# Side-chain changes in a nanobody against D-sedoheptulose 7-phosphate isomerase

The surface covered by the nanobody on its target, bacterial D-sedoheptulose 7-phosphate isomerase, consisted of a largely nonpolar helical patch, a few charged side chains and a proline-rich loop. Residues are numbered sequentially along each chain, without an antibody numbering scheme.

Target sequence: MTGVEALYPFLYAGETDLDAVLAEVRRSTAEKAAEIVALRDSLAGLHGDRLVACARRLAGSFRDGGRLFTFGNGGSSTDAQDLARLFLRPPPPARPLPAFSLPHDVAVLTALANDVGHEVVFARRLAALARPGDIAAGLSTSGGSANLLRAFDEAARLGMVTVGFAGYDGGPMAEAGTVGHLFVVPSSSVHRIQEAQATLYHVLWELTLLALDGGL

Starting nanobody: QVQLVESGGGVVQTGDSLMLSCTVSGHTVSSYNMGWFRQTPRKQREFVAAIHKIFGITIYGNSVKGRFTVSRDNAKNMVYLRMNSLKPEDTAVYFCAVLQYLISAKRMLETVKYWGQGTQVTVSS

Predicted starting complex, target first:
Amino acid sequence: MTGVEALYPFLYAGETDLDAVLAEVRRSTAEKAAEIVALRDSLAGLHGDRLVACARRLAGSFRDGGRLFTFGNGGSSTDAQDLARLFLRPPPPARPLPAFSLPHDVAVLTALANDVGHEVVFARRLAALARPGDIAAGLSTSGGSANLLRAFDEAARLGMVTVGFAGYDGGPMAEAGTVGHLFVVPSSSVHRIQEAQATLYHVLWELTLLALDGGL
Amino acid sequence: QVQLVESGGGVVQTGDSLMLSCTVSGHTVSSYNMGWFRQTPRKQREFVAAIHKIFGITIYGNSVKGRFTVSRDNAKNMVYLRMNSLKPEDTAVYFCAVLQYLISAKRMLETVKYWGQGTQVTVSS
Repeated sequence: MTGVEALYPFLYAGETDLDAVLAEVRRSTAEKAAEIVALRDSLAGLHGDRLVACARRLAGSFRDGGRLFTFGNGGSSTDAQDLARLFLRPPPPARPLPAFSLPHDVAVLTALANDVGHEVVFARRLAALARPGDIAAGLSTSGGSANLLRAFDEAARLGMVTVGFAGYDGGPMAEAGTVGHLFVVPSSSVHRIQEAQATLYHVLWELTLLALDGGL
Repeated sequence: QVQLVESGGGVVQTGDSLMLSCTVSGHTVSSYNMGWFRQTPRKQREFVAAIHKIFGITIYGNSVKGRFTVSRDNAKNMVYLRMNSLKPEDTAVYFCAVLQYLISAKRMLETVKYWGQGTQVTVSS
């Protein structure tokens, strides 16, 4: 069911009042906008100091030649790709930083899952590619994905900086000792979680650049 | 489109305080990183202060750090610059600006997307 279907009942019920349909669209849009603003305000209060601390740590890693590896499942794999792209191909005049999204190719994920088991696909990639001082950034809406938890275990073992994004109450990621910088969006809406996570990692990117320039 | 209108400029004496306001229309102030710049007749436009759109993070130019404060009021859709301990060298046209993102003070001019109209501040000796 989509928001478009919520609009159509007015039209289908033989009510041809376009003004009533438009008023409902405006009301629903205003309610959604207010929720986004409220969530953003709570994130600033909840995560501001953590974002600064994380950004300083990331800047240190990049300064020492570290690289960013991002990962996530489903829609969070798209967010992982966008996060890596933001660092690697930023808007000018920002300097690019080395960043790579772990597997964004569905065929590769399927082959690895069949050969080594789904739970270890990200962990195996980090073991092969990453070095101490590199950065592991995992995104999850649930906070409970087994392959992310295994990836963070491996990242910690390798001496990587670990950054996590989760929703709801953080799930198992919040209870693991392996996610050094964790940002939990306290929402039960997958869409709202993903929007808020995008806000958080854009701010993290901005602050990382500022820290590299000596301004944080 | 975004429009920025500065107000609060005027003539003051050395040591005085003054508060500039920037009214943001066409969008909410919480959607933008906001900054203040100033320009004197004999110099390039100089970065003064900036504030992050969400996280209250502020950056100041070296010449004003400790004397000027940038803030915003999301309910009134305004950005402020409180200028304390004013000096004759603070005499300039002050511009509000929308910034693409925050960067070091030296490079902040490179991130400006939109400029305000400017307001004159004159500090007499």

The nanobody's first binding loop, CDR1, reached target Arg40 and Glu206. CDR2 lay across the helices, around target Ala44, Val203 and Leu207, while CDR3 met the target loop from Pro91 to Ala94 and nearby helical residues. All structures, and all gains, losses and neutral effects described here, were computed rather than measured. Each candidate was built on and compared with the baseline, the best design up to that point.

## 1. Y101V+E110N

Binder Tyr101 hydrogen-bonded to the backbone of target Pro91, Pro92 and Ala94 and lay against Pro93, Ala94, Trp205 and Glu206. Binder Glu110 also touched Pro93. The candidate ranked far worse and could not be placed reliably on the target. Valine lacks tyrosine's reach and hydroxyl, a plausible cause, although E110N may have contributed.

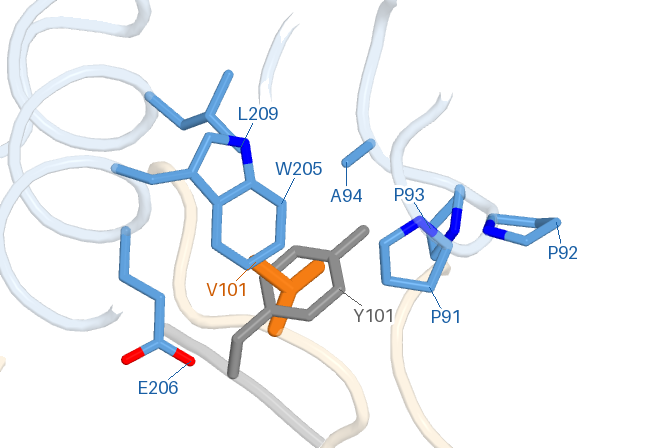
Y101V beside target Pro91 to Ala94, with the old side chain gray, the new one orange and target residues blue. Here and below, any dashes link polar atoms that lie close in one sampled model; the text goes by what most predictions agree on, which may be fewer bonds.

## 2. I54L+K106R

Binder Ile54 rested against target Arg40, whereas Lys106 had no consistent partner. The pair was predicted to be neutral and was not retained. Leu54 kept the Arg40 contact and Arg106 remained unengaged, as might be expected of two conservative changes.

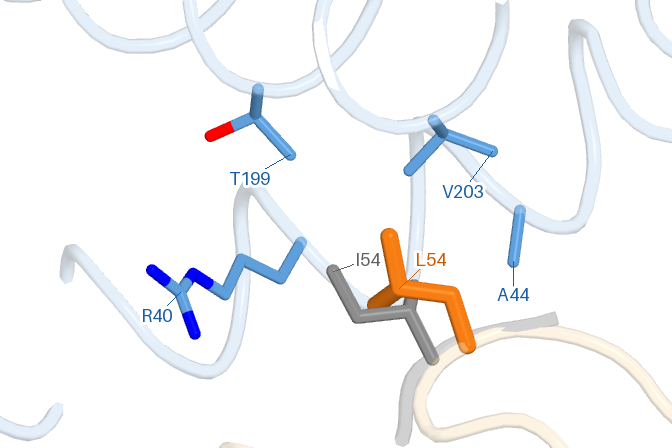
I54L with target Arg40, Ala44, Thr199 and Val203.

## 3. H52N+F55Y

Binder His52 touched target Val203 and hydrogen-bonded to Glu206, while binder Phe55 covered Ala44, Gly48, Leu51 and Val203. A large predicted loss followed, with no dependable model of the complex. Either the shorter asparagine or a hydroxyl introduced into nonpolar surroundings could have been responsible.

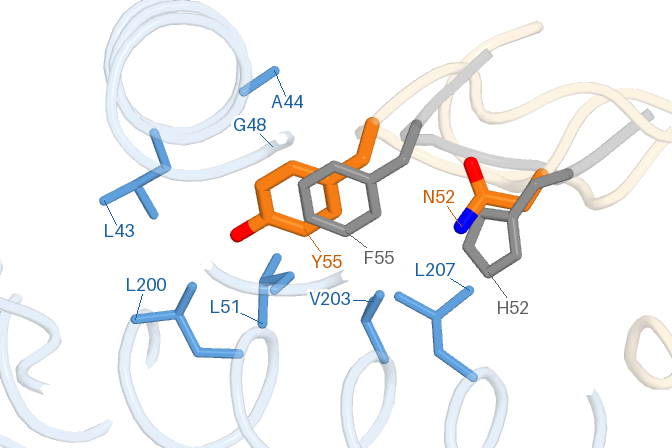
H52N+F55Y with target Ala44, Gly48, Leu51 and Val203.

## 4. I54V+L102R

Binder Ile54 contacted target Arg40, and binder Leu102 only grazed Glu206. This candidate came out far behind in the prediction, and its placement was uncertain. Valine offers less packing surface and arginine adds bulk and charge, but their effects could not be separated.

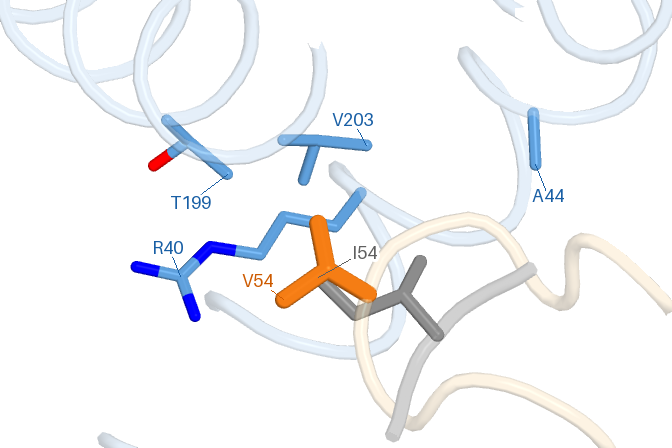
I54V with target Arg40, Ala44, Thr199 and Val203.

## 5. H52N

Binder His52, the partner of target Val203 and Glu206, was now changed alone. The nanobody was predicted to bind far worse, and no reliable arrangement emerged. Asparagine probably could not reproduce the ring's combination of packing and hydrogen bonding. This change was enough to account for candidate 3, leaving the effect of F55Y unknown.

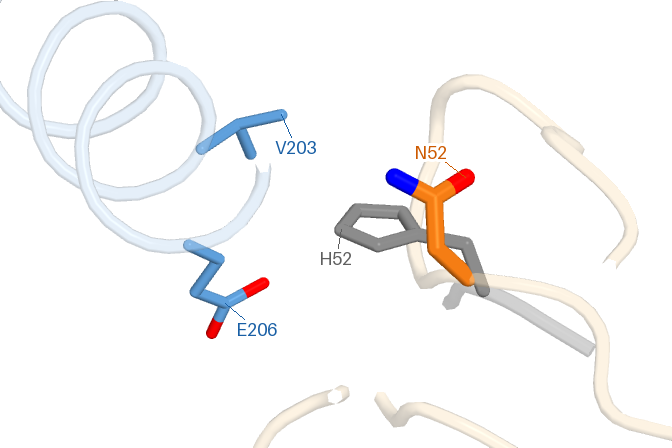
H52N with target Val203 and Glu206.

## 6. S30D+I54T

Both binder residues met target Arg40, Ser30 through a backbone hydrogen bond and Ile54 through packing. The changes were predicted to be strongly deleterious. An aspartate near arginine might seem attractive, but there was no trustworthy complex in which to look for a salt bridge. Lost nonpolar bulk at position 54 was one possible cause.

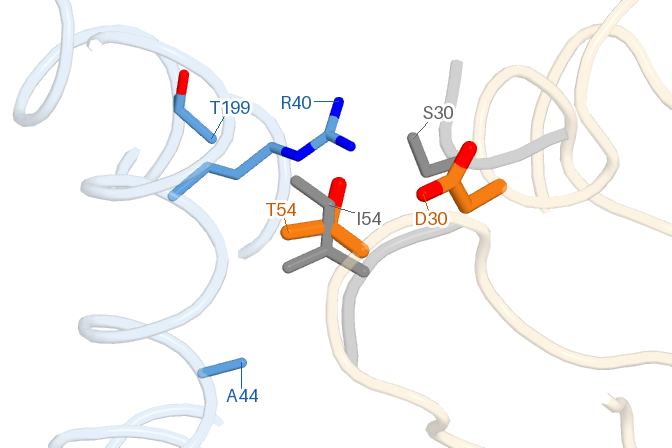
S30D+I54T with target Arg40, Ala44 and Thr199.

## 7. F55D+L102I

Binder Phe55 occupied the nonpolar patch around target Ala44 and Leu51, while binder Leu102 brushed Glu206. The candidate ranked far worse, with its binding geometry unresolved. Burying a carboxylate on that patch would probably be costly, although the accompanying L102I could not be excluded as a cause.

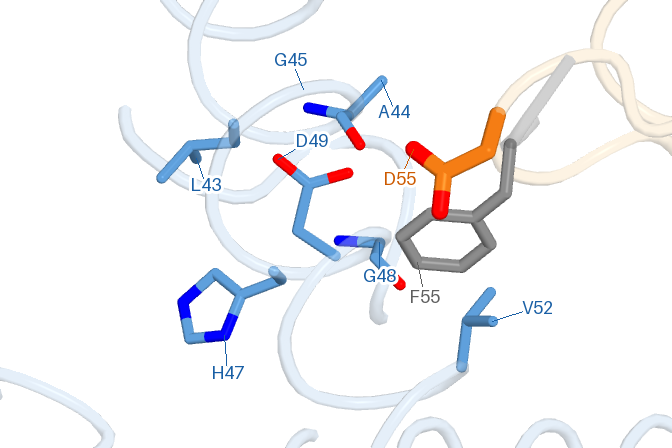
F55D with target Leu43, Ala44, Gly48 and Asp49.

## 8. Y101W+R107G

Binder Tyr101 and Arg107 both hydrogen-bonded to the backbone of the target loop, the latter at Pro93. The prediction was essentially unchanged, and the baseline stood. Trp101 lay against target Pro91, Trp205 and Glu206 without tyrosine's hydrogen bonds, and Gly107 made no lasting contact. Target Glu206 exchanged a hydrogen bond with binder Asn33 for one with the Leu102 backbone, and binder Ile103 reached Pro93. Aromatic packing and these adjustments may have offset the lost bonds.

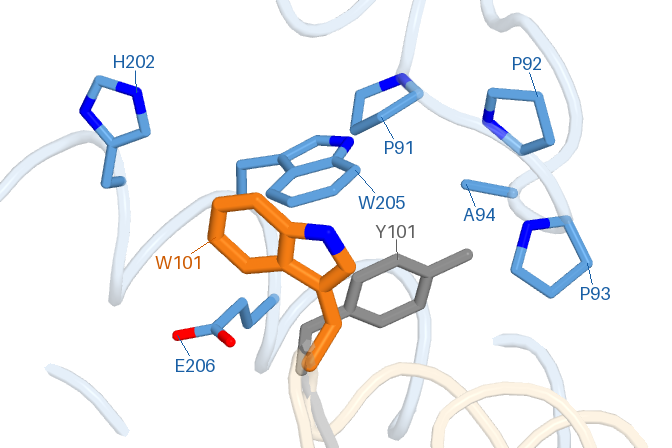
Y101W with target Pro91 to Ala94, Trp205 and Glu206.

## 9. I57F+I103E

Binder Ile57 sat against target Leu207, and binder Ile103 lightly touched Leu210 and Asp213. The predicted loss was large, and no convincing complex was obtained. Glutamate may have been repelled by target Asp213, or phenylalanine may have crowded the helix.

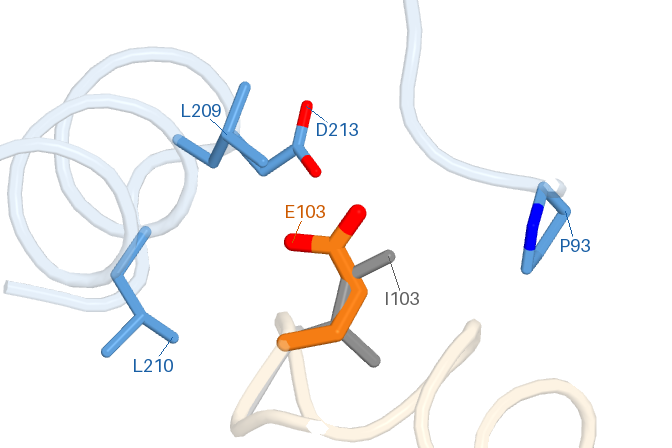
I103E with target Pro93, Leu209, Leu210 and Asp213.

## 10. F55W+I103F

Binder Phe55 covered the patch around target Ala44, whereas binder Ile103 only skimmed Leu210 and Asp213. With both enlarged, the nanobody was predicted to bind worse. Yet Trp55 added target Leu43 to its contacts, and Phe103 met Pro93 and Asp213. Binder Lys53 also gained a salt bridge to Glu206, and binder Ser104 hydrogen-bonded to Asp213. These richer contacts did not explain the loss.

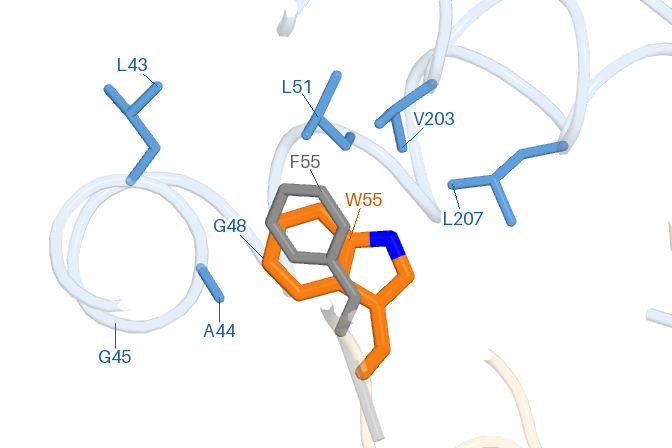
F55W with target Leu43, Ala44, Gly48, Leu51 and Val203.

## 11. S104D

Binder Ser104 lay against target Asp213. Its replacement ranked about level with the baseline and was not kept. Asp104 maintained the contact despite the like charges, while binder Asn33 lost its bond to Glu206 and binder Tyr101 traded packing at Pro93 for Pro91. Solvent may have softened the repulsion.

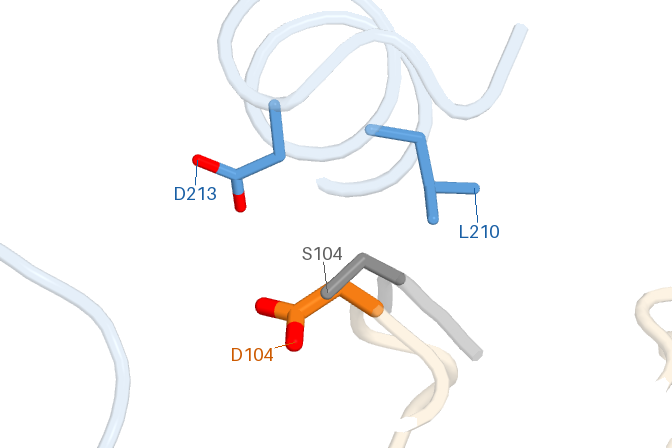
S104D with target Leu210 and Asp213.

## 12. M34T+F55I

Binder Met34 had no stable target contact, while Phe55 touched target Ala44, Gly48, Leu51 and Val203. The candidate came out far ahead in the prediction and became the baseline. Ile55 contacted Ala44 and Leu207, binder Ile57 lost its own Leu207 contact, and Thr34 stayed unengaged. A compact, branched side chain may have fitted the helices better, but Thr34 could also have helped indirectly by repositioning the loops.

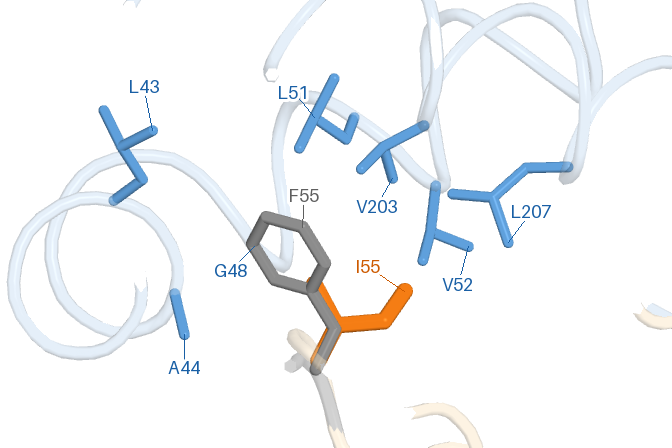
F55I with target Ala44, Leu51, Val203 and Leu207.

## 13. Y101E+L102K

In the new baseline, binder Tyr101 still engaged the target loop, Trp205 and Glu206, and the backbone of binder Leu102 hydrogen-bonded to Glu206. Introducing both charges was predicted to be highly deleterious and left the complex poorly defined. Removal of the aromatic ring was a likely factor, consistent with the valine and tryptophan candidates, though none changed position 101 alone.

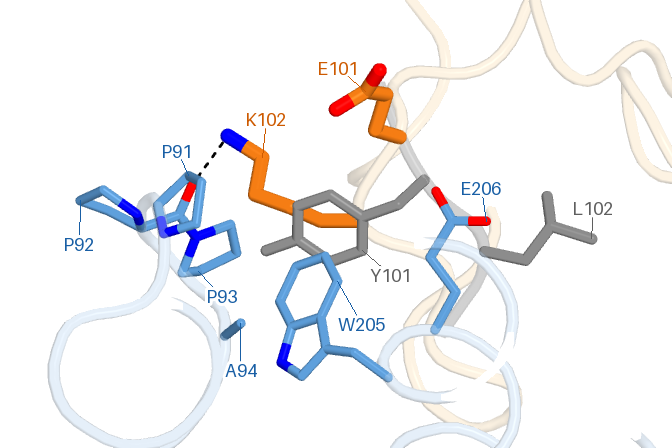
Y101E+L102K with target Pro91 to Ala94, Trp205 and Glu206.

## 14. I59Y+E110V

Binder Ile59 touched target Leu210, and binder Glu110 touched Pro93. The candidate ranked far worse, and its contacts could not be assigned with confidence. Tyrosine may have been too bulky, or Glu110 may have mattered, since candidate 1 had also removed it.

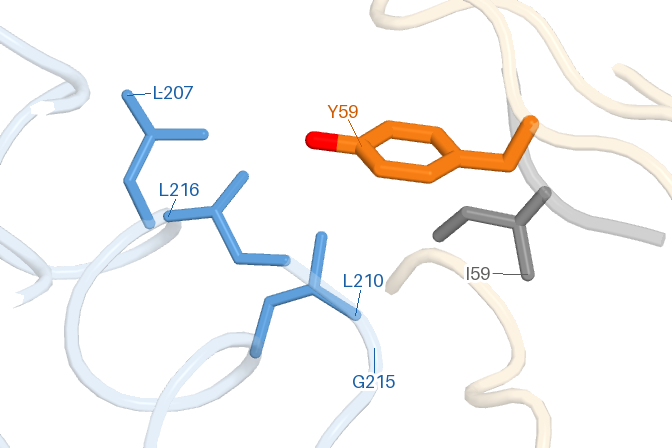
I59Y with target Leu207, Leu210 and Leu216.

## 15. K53W+I54L

Binder Lys53 had no regular partner, while Ile54 met target Arg40 and Val203. The pair gave a predicted gain and was carried forward. Trp53 reached target Thr199, Leu54 lay against Arg40 and Ala44, and binder Ser30 gained a hydrogen bond to Arg40. The new tryptophan contact was a plausible contributor, as I54L had appeared in a neutral pair, but that comparison involved a different baseline.

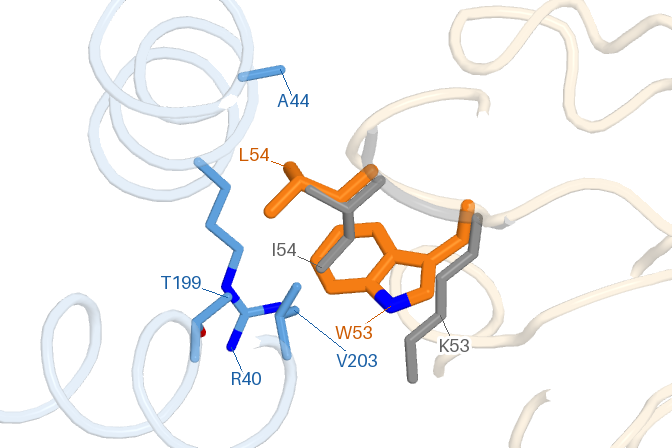
K53W+I54L with target Arg40, Ala44, Thr199 and Val203.

## 16. R107L

Binder Arg107 rested on target Pro93 and hydrogen-bonded to its backbone. The change was predicted to be beneficial and was retained. Leu107 kept the packing without the hydrogen bond, suggesting that a nonpolar side chain suited the proline ring and avoided the cost of partly burying a charge.

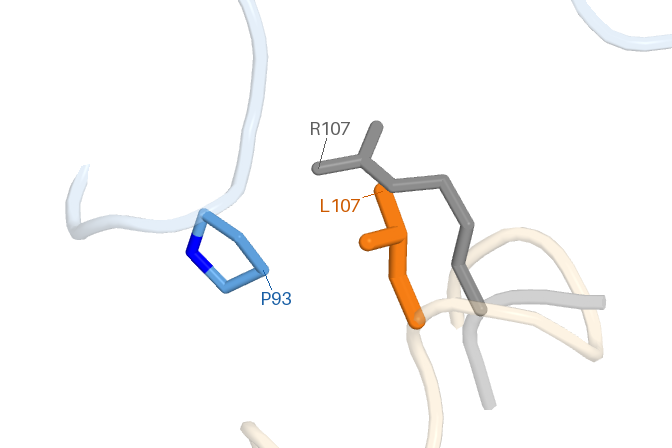
R107L with target Pro93.

## The final design and the preferences of the target

Candidate 16 was the best design overall. It carried M34T+K53W+I54L+F55I+R107L, ranked far better than the starting nanobody and had a confidently predicted interface.

Final sequence: QVQLVESGGGVVQTGDSLMLSCTVSGHTVSSYNTGWFRQTPRKQREFVAAIHWLIGITIYGNSVKGRFTVSRDNAKNMVYLRMNSLKPEDTAVYFCAVLQYLISAKLMLETVKYWGQGTQVTVSS

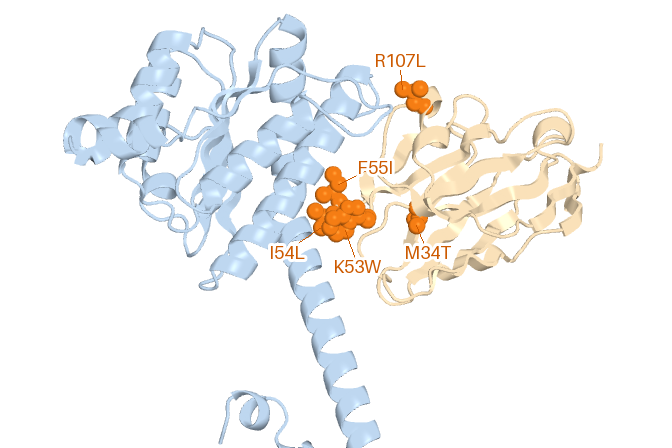
The final complex, with the target pale blue, the binder pale orange and the side chains changed from the start as orange spheres.

On the target helices, the predictions favored a largely nonpolar CDR2, with binder Trp53 against Arg40 and Thr199, Leu54 against Arg40, Ala44 and Val203, Ile55 against Leu207, and Ile59 against Leu210. Ile55 was favored together with Thr34, and Trp53 together with Leu54. Hydrogen bonds engaged the target's charged side chains, Arg40 through binder Ser30 and Ser31, and Glu206 through binder Asn33, His52 and the Leu102 backbone. Of these, His52 had the most direct support.

At the target's proline-rich loop, the predictions favored leucine at binder position 107 and an aromatic residue at 101, where tyrosine also bonded to the backbone. Binder position 104 tolerated aspartate. Asparagine at 52 was disfavored, as were, on the weaker evidence of paired changes, charges at 55 and 101 to 103, smaller residues at 54, larger rings at 55, aromatics at 57 and 59, and replacement of Glu110.